Worked problems in binding an SbsA Ig-like domain

The target is an SbsA Ig-like domain-containing protein from a Chloroflexota bacterium, and the stretch used here may be one domain of a longer chain. Ig-like domains are compact folds built from beta strands.

Target sequence: MLLGHGPTVLSFDVVPTAPGYQVRVKFDADLRPETVTTDTIKVRDSDGKLVISQIAFDPDNHTATLTLTLRPGSTYQLVVTTGVTDVNGVTMADEYHASLVISG

The binder is a designed mini-protein of 90 residues. It meets the target with its first helix and with its third and fourth strands.

Starting binder sequence: EEEEEEEIEFFLDLLKQFLEPEIAEEIKKAVREFIKDRKPERMDKELPNGIRIILERAEDDDRPVLKFYIEIPKRGTRIIFVGEFKEPKE

A model of the two together, with the target as the first chain:
Amino acid sequence: MLLGHGPTVLSFDVVPTAPGYQVRVKFDADLRPETVTTDTIKVRDSDGKLVISQIAFDPDNHTATLTLTLRPGSTYQLVVTTGVTDVNGVTMADEYHASLVISG
Amino acid sequence: EEEEEEEIEFFLDLLKQFLEPEIAEEIKKAVREFIKDRKPERMDKELPNGIRIILERAEDDDRPVLKFYIEIPKRGTRIIFVGEFKEPKE
């Protein structure tokens, strides 16, 4: 029996900021804020190494915003893990993966 | 270095998206005081408005980092700021 499908990623964008970048990830649902962490939503470089970041979830816009330093002209991987959980306690069904291509 | 300080200041300015300016300034002051005073390894402070600030010195890949957790009450939920910064050198 399906009780729900859990949250899904609707879209993301990458916004240059001085001195770094924001990666904004929009979800289709309200999330439990304690499940939105740098362990559950993270960015890896081309060598697979974790990029140091900061994150917050805006419940009004269903958007998680990562703040981090990225190199222009490089490619990174965004990973949204199944630890991300909606307010009803339902987790993401599958990990979301996306390439972040940072313009040079 | 100067870049690490700029990243922390940018993050602290981001808090204004969620908070009244006076409260954001209190958080910024607490963070700056913790960074400047190198002796404490951890700070756990609750502001009168229910905001909780936890800062902790740690290492990431042999580099000193500041780990943080900031919890802000919001009707029916809360906003949590969490993550790490490279610690500025002094």

The site on the target centres on a strand running from Gln54 to Asp58. Around it lie three prolines (Pro19, Pro33 and Pro59), the acidic residues Glu34 and Asp60, and the basic Lys49. In the starting model, the binder's strand 4 pairs with the target strand through backbone hydrogen bonds, while Phe10 and Phe11 on helix 1 cover a neighbouring patch that includes Thr17, Pro19 and Thr67.

Everything below, structures and outcomes alike, is a computed prediction; no assay has tested any of it. Each replacement is made in the binder, and each variant is compared with the template, meaning the best design so far.

1. Assess whether G83F damages binding to the target. Gly83 sits in strand 4 and has only slight contact with the target's Thr38, Ser53 and Gln54. The replacement puts a large aromatic ring where there was no side chain. Result: It does; predicted binding suffers badly, and the template is unchanged. The model finds no placement of the binder it can trust, so no new contacts can be read. A likely reason is size: a bulky ring may not fit where the strands run close together.

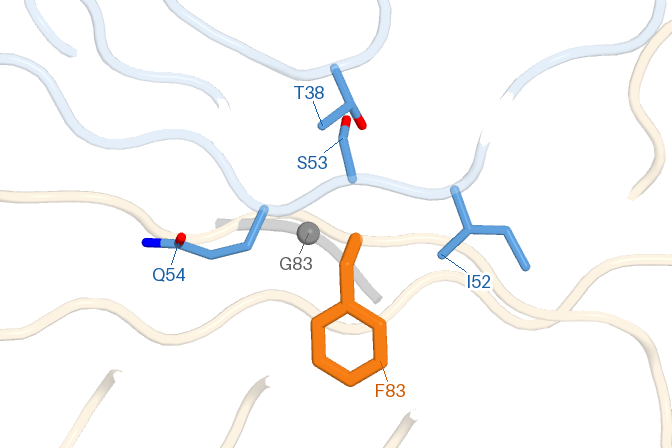
Close-up of G83F, with the old side chain in gray, the new one in orange and the target's Thr38, Ile52, Ser53 and Gln54 in blue. These views use one predicted model apiece and draw its polar contacts as dashes; the discussion ignores those that don't recur across predictions.

2. Does I80V favour binding or disfavour it? Ile80, in strand 4, packs against the target's Pro33 and Glu34. Valine is also greasy and branched, but one carbon shorter. Result: Disfavours it, by a wide margin in the prediction, so Ile80 stays. The modelled complex loses any dependable arrangement. The shorter side chain probably fills the space beside Pro33 less well, though that is a modest change for so large a drop.

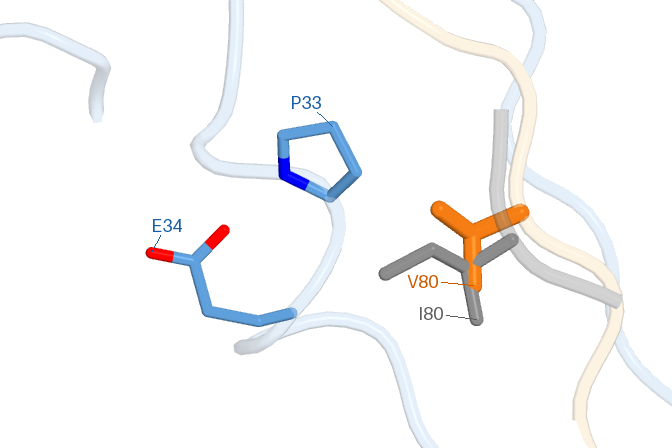
Close-up of I80V with the target's Pro33 and Glu34.

3. How does the E84D variant stack up against the running best on binding? Glu84, in strand 4, pairs backbone to backbone with the target's Ser53 and also uses its backbone to hydrogen-bond Gln54. The replacement keeps the negative charge on a shorter side chain. Result: Far ahead of it, by prediction, and E84D joins the template. Asp84 keeps both hydrogen bonds. Elsewhere, Lys74 gains a salt bridge with Asp58 and packs on Asp60, and Ile80 gains a backbone pairing with Phe57; Ile80 loses its packing on Glu34, and Val82 its packing on Thr37. The gain may come from this better-paired strand, but residue 84's own contacts don't explain it.

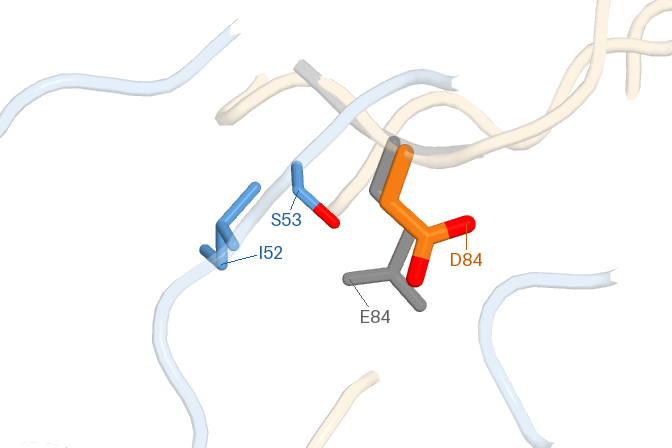
Close-up of E84D with the target's Ile52 and Ser53.

4. Does the I80Y variant still hold onto the target as well as before? In the new template, Ile80 packs on Pro33 and pairs through its backbone with Phe57. Tyrosine is larger, aromatic and partly polar. Result: No, it is predicted to hold on much less well, and the template keeps Ile80. Tyr80 retains both contacts and adds packing on Phe57 and Pro59. Arg63 gains a hydrogen bond to the backbone of Leu50, and Val82 packs on Ile55. But Lys74 loses its packing on Asp60, Thr77 on Pro59 and Arg78 on Pro33. The larger ring probably gains its contacts at its neighbours' expense.

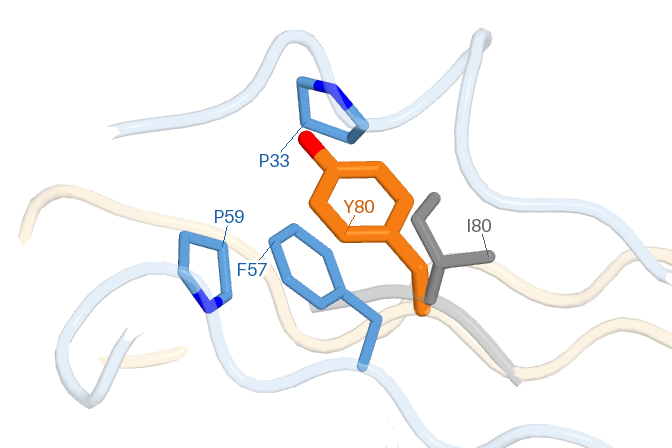
Close-up of I80Y with the target's Pro33, Phe57 and Pro59.

5. Assess whether T77S damages binding to the target. Thr77, in strand 4, packs on the target's Pro59. Serine keeps the hydroxyl and drops a methyl group. Result: It doesn't; predicted binding is stable, and with no gain to carry forward the template keeps Thr77. Ser77 still packs on Pro59, which suggests that the lost methyl matters little here.

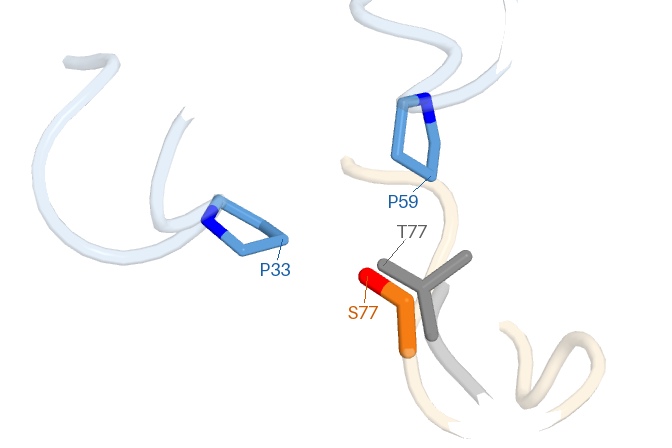
Close-up of T77S with the target's Pro33 and Pro59.

6. Does I80V favour binding or disfavour it, now that Asp84 is in place? Ile80 packs on Pro33 and has the backbone pairing with Phe57 that the first template lacked. Result: Disfavours it, again by a large predicted margin, and Ile80 remains. Once more the model yields no reliable pose. The improved template does not rescue the shorter side chain, which fits the idea that isoleucine's extra carbon is useful here.

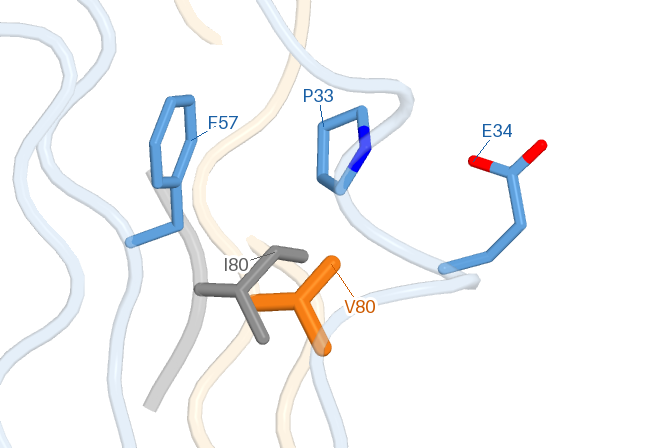
Close-up of I80V with the target's Pro33, Glu34 and Phe57.

7. How does the R63Y variant stack up against the running best on binding? Arg63, in strand 3, packs on the target's Ile52, in an area that also holds the positively charged Lys49. The replacement trades a charged chain for an aromatic one. Result: Roughly level in the prediction, so the template is kept as it is. Tyr63 makes no lasting contact with the target. Since losing the Ile52 contact costs so little, Arg63 probably contributes little to the interface.

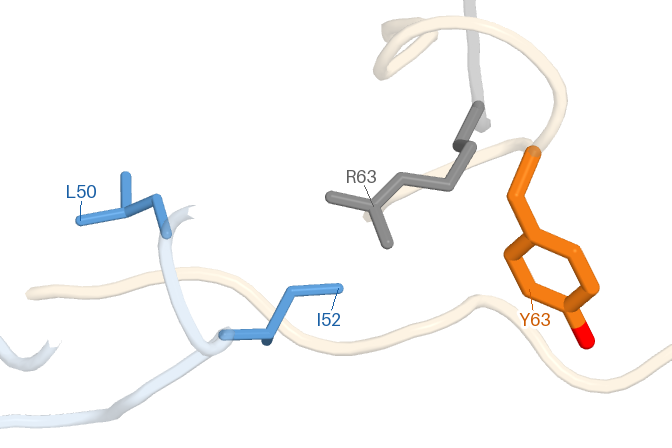
Close-up of R63Y with the target's Leu50 and Ile52.

8. Does the F11L variant still hold onto the target as well as before? Phe11, on helix 1, packs on the target's Gln54, Ile55 and Thr67. Leucine is greasy too, but smaller and without a ring. Result: No, the prediction is far worse, and Phe11 stays. Leu11 keeps no stable contact with the target. Also lost are Glu7's hydrogen bond to Thr69, Lys74's salt bridge with Asp58 and Ile80's backbone pairing with Phe57. New packing by Lys74 on Pro59, Ile80 on Glu34 and Val82 on Thr37 doesn't make up for it. Leucine is probably too small to fill the space the ring occupied.

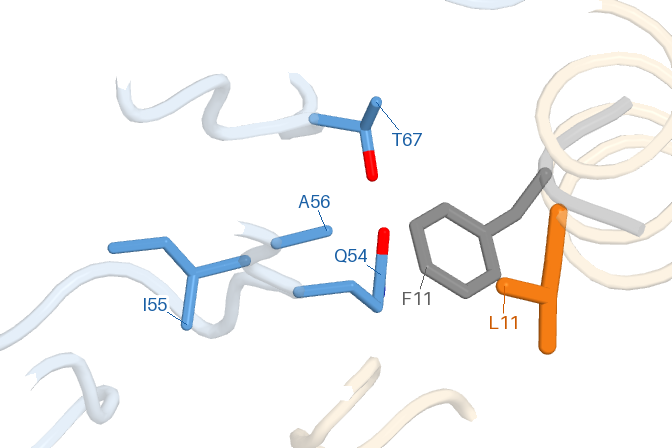
Close-up of F11L with the target's Gln54, Ile55, Ala56 and Thr67.

9. Assess whether T77L damages binding to the target. Thr77 packs on Pro59, and leucine offers a larger, wholly greasy side chain at the same place. Result: It does; predicted binding suffers greatly, and Thr77 is retained. Leu77 still packs on Pro59, but Lys74 no longer packs on Asp60. The added bulk may disturb that neighbour, though one lost contact hardly accounts for so large a fall.

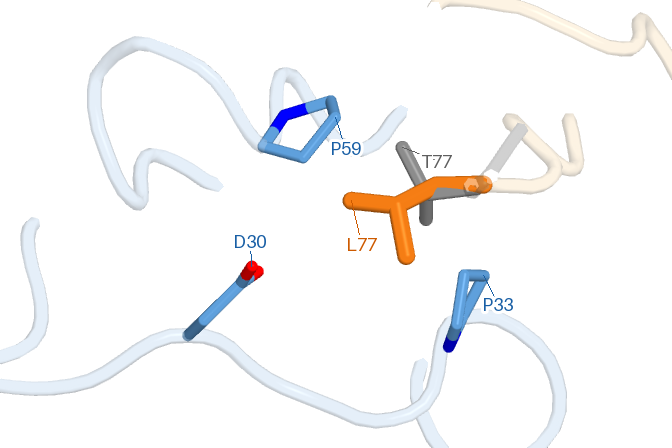
Close-up of T77L with the target's Asp30, Pro33 and Pro59.

10. Does I80W favour binding or disfavour it? Ile80 still packs on Pro33 and pairs with Phe57 through its backbone. Tryptophan is the largest side chain available. Result: Disfavours it, strongly, according to the model, so the template doesn't change. The binder has no trustworthy position on the target. Excess size is the likely problem.

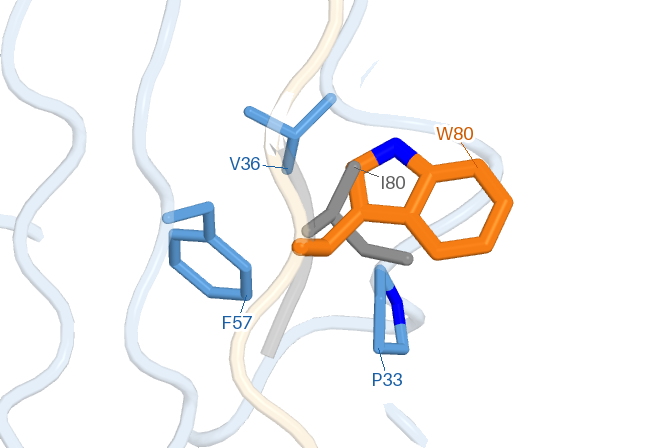
Close-up of I80W with the target's Pro33, Val36 and Phe57.

11. How does the F11M variant stack up against the running best on binding? Phe11 packs on Gln54, Ile55 and Thr67. Methionine is long, flexible and greasy, but not aromatic. Result: Behind it, by a clear predicted margin, and Phe11 is kept. Met11 packs only on Gln54, and Glu7 loses its hydrogen bond to Thr69. A flexible chain probably covers this patch less fully than a broad, rigid ring.

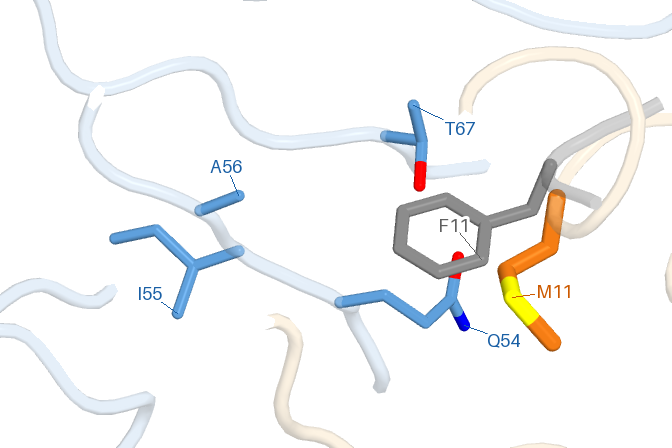
Close-up of F11M with the target's Gln54, Ile55, Ala56 and Thr67.

12. Does the V65A variant still hold onto the target as well as before? Val65, in strand 3, makes only marginal contact with the target's Ile52. Alanine removes most of its greasy side chain. Result: No, it is predicted to hold on far less well, and Val65 stays. The model gives no dependable pose. So slight a contact can't explain the loss; Val65 may matter more to the binder's own packing.

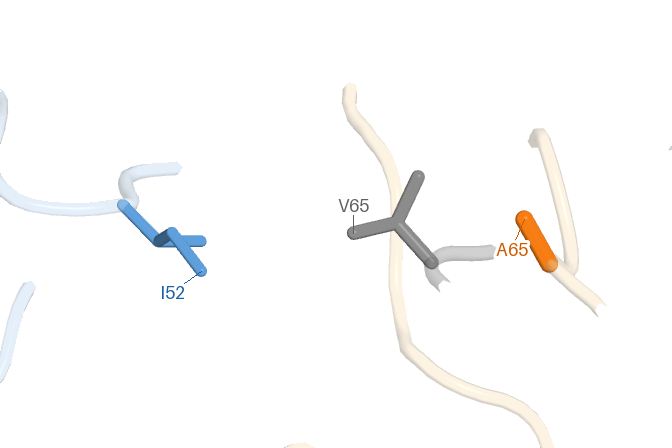
Close-up of V65A with the target's Ile52.

13. Assess whether F68Q damages binding to the target. Phe68, in strand 3, packs on the target's Gln54. Glutamine swaps the ring for a polar amide. Result: It does; predicted binding drops sharply, and the template still carries Phe68. Gln68 packs on Gln54 and hydrogen-bonds to it, and Phe18 gains packing on Ala56, while Glu7 loses its hydrogen bond to Thr69. The new polar contact probably doesn't repay the loss of a greasy aromatic surface.

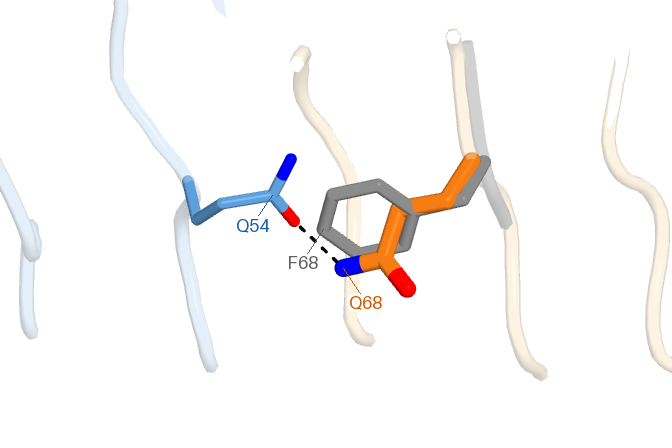
Close-up of F68Q with the target's Gln54.

14. Does T77K favour binding or disfavour it? Thr77 packs on Pro59, with the acidic Asp60 next along the target chain. Lysine brings a long, positively charged side chain. Result: Disfavours it, plainly though not drastically in the prediction, so Thr77 remains. Lys77 packs on Pro59 and forms a salt bridge with Asp60, but Lys74 stops packing on Asp60. The two lysines may be competing for the same acid.

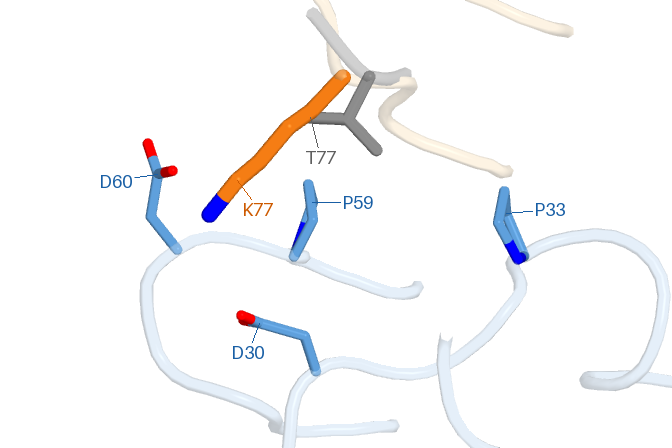
Close-up of T77K with the target's Asp30, Pro33, Pro59 and Asp60.

15. How does the V82Q variant stack up against the running best on binding? Val82, in strand 4, pairs backbone to backbone with the target's Ile55. Glutamine is longer and polar. Result: Behind it, clearly, in the model's estimate, and Val82 is kept. Yet Gln82 preserves the pairing, packs on Thr37 and Ile55, and hydrogen-bonds to Thr38, including its backbone. The contacts don't explain the loss; the cost of burying a polar group is one possibility.

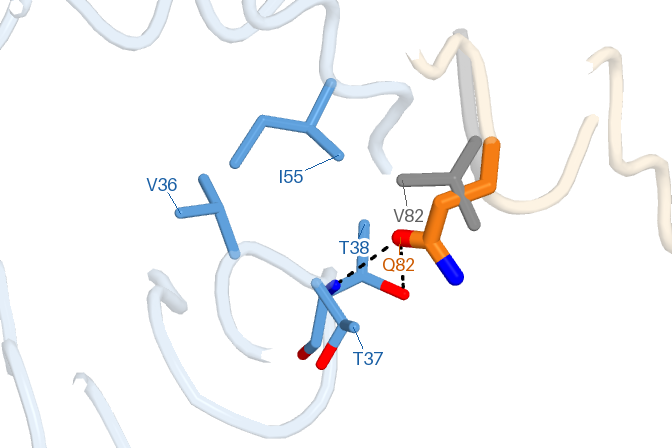
Close-up of V82Q with the target's Val36, Thr37, Thr38 and Ile55.

16. Does the K74R variant still hold onto the target as well as before? Lys74, in strand 3, forms salt bridges with the target's Asp58 and Asp60 and packs on Asp60. Arginine keeps the positive charge on a larger, flatter head group. Result: Yes, and even better, by a plain predicted margin; K74R joins E84D in the template. Arg74 keeps the salt bridge with Asp60 but not the one with Asp58. Retaining the charge suits this acidic corner, but the listed contacts don't show why arginine should do better.

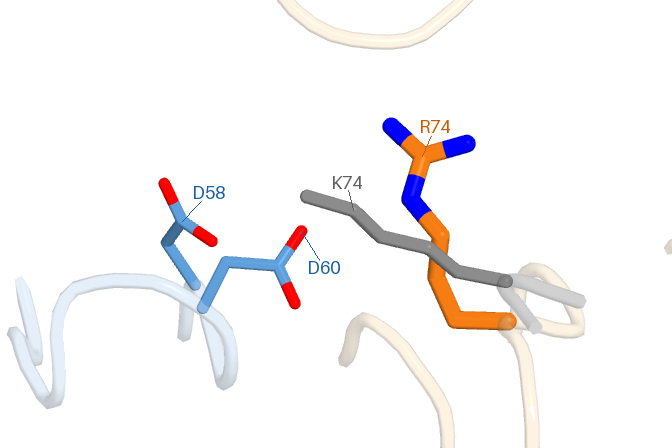
Close-up of K74R with the target's Asp58 and Asp60.

17. Assess whether I80Y damages binding to the target, this time with Arg74 present. Ile80 packs on Pro33 and pairs with Phe57 through its backbone. Result: It does; predicted binding again suffers heavily, and Ile80 stays. Tyr80 keeps those contacts and adds Pro59, but Phe18 loses its packing on Asp58, Thr77 on Pro59 and Arg78 on Pro33. As in the earlier template, the larger side chain seems to crowd out its neighbours.

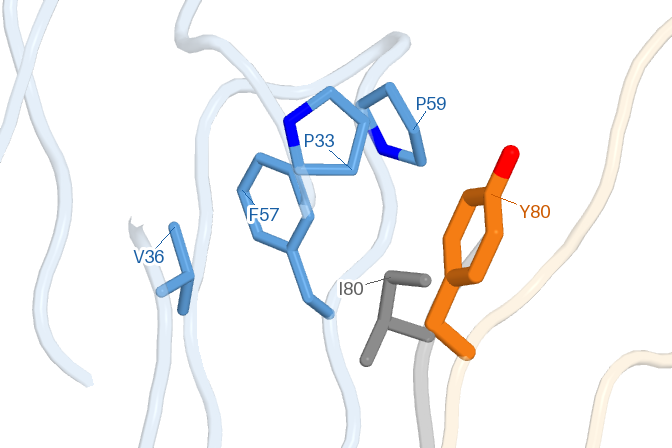
Close-up of I80Y with the target's Pro33, Val36, Phe57 and Pro59.

18. Does F10Q favour binding or disfavour it? Phe10, on helix 1, packs on the target's Thr17 and Pro19. Glutamine is polar and lacks the ring. Result: Disfavours it, by a large margin in the prediction, and Phe10 is kept. Gln10 still packs on Pro19 but no longer on Thr17. A polar chain is probably a poor substitute for an aromatic ring against proline.

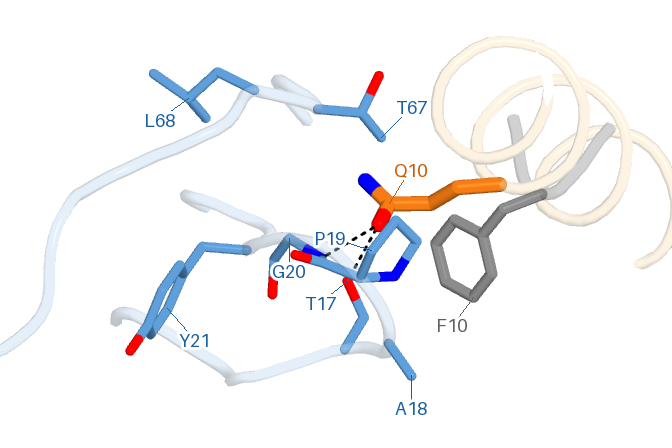
Close-up of F10Q with the target's Thr17, Ala18, Pro19, Gly20, Tyr21, Thr67 and Leu68.

The overall best is therefore the starting design with E84D and K74R, predicted to bind far better than the start.

Final binder sequence: EEEEEEEIEFFLDLLKQFLEPEIAEEIKKAVREFIKDRKPERMDKELPNGIRIILERAEDDDRPVLKFYIEIPRRGTRIIFVGDFKEPKE

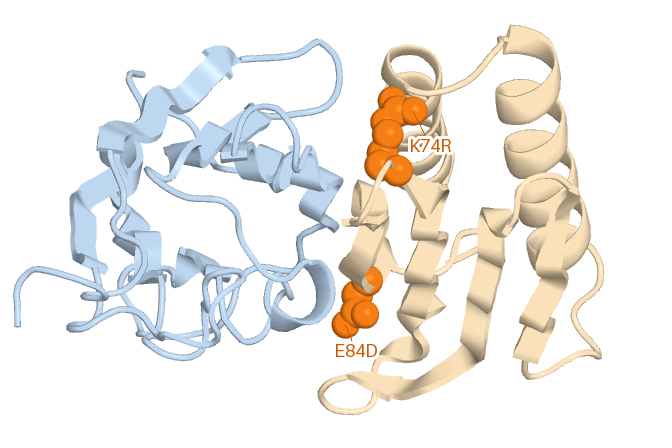
The whole final complex, with the target in pale blue, the binder in pale orange and the side chains that differ from the start as orange spheres.

What does this target want from a binder? The predictions favour aromatic rings at 10 and 11 on the helix, over Thr17, Pro19, Gln54, Ile55 and Thr67; leucine and methionine both fall short at 11, and glutamine does at 10. They favour phenylalanine over glutamine at 68, against Gln54. At 80, beside Pro33, they favour isoleucine itself: valine, tyrosine and tryptophan all do much worse.

At 77, against Pro59, a small hydroxyl side chain is favoured; threonine and serine are level, while leucine and lysine lose ground. At 74, facing Asp60, a positive charge serves well, and arginine is preferred to lysine. Aspartate is strongly preferred to glutamate at 84, for reasons the contacts leave open. Position 63 tolerates either arginine or tyrosine.

The predictions advise against a bulky ring at 83, trimming Val65, or putting glutamine at 82, even though it adds contacts there. More contacts do not always mean better predicted binding: tyrosine at 80 and lysine at 77 also gain some and still lose.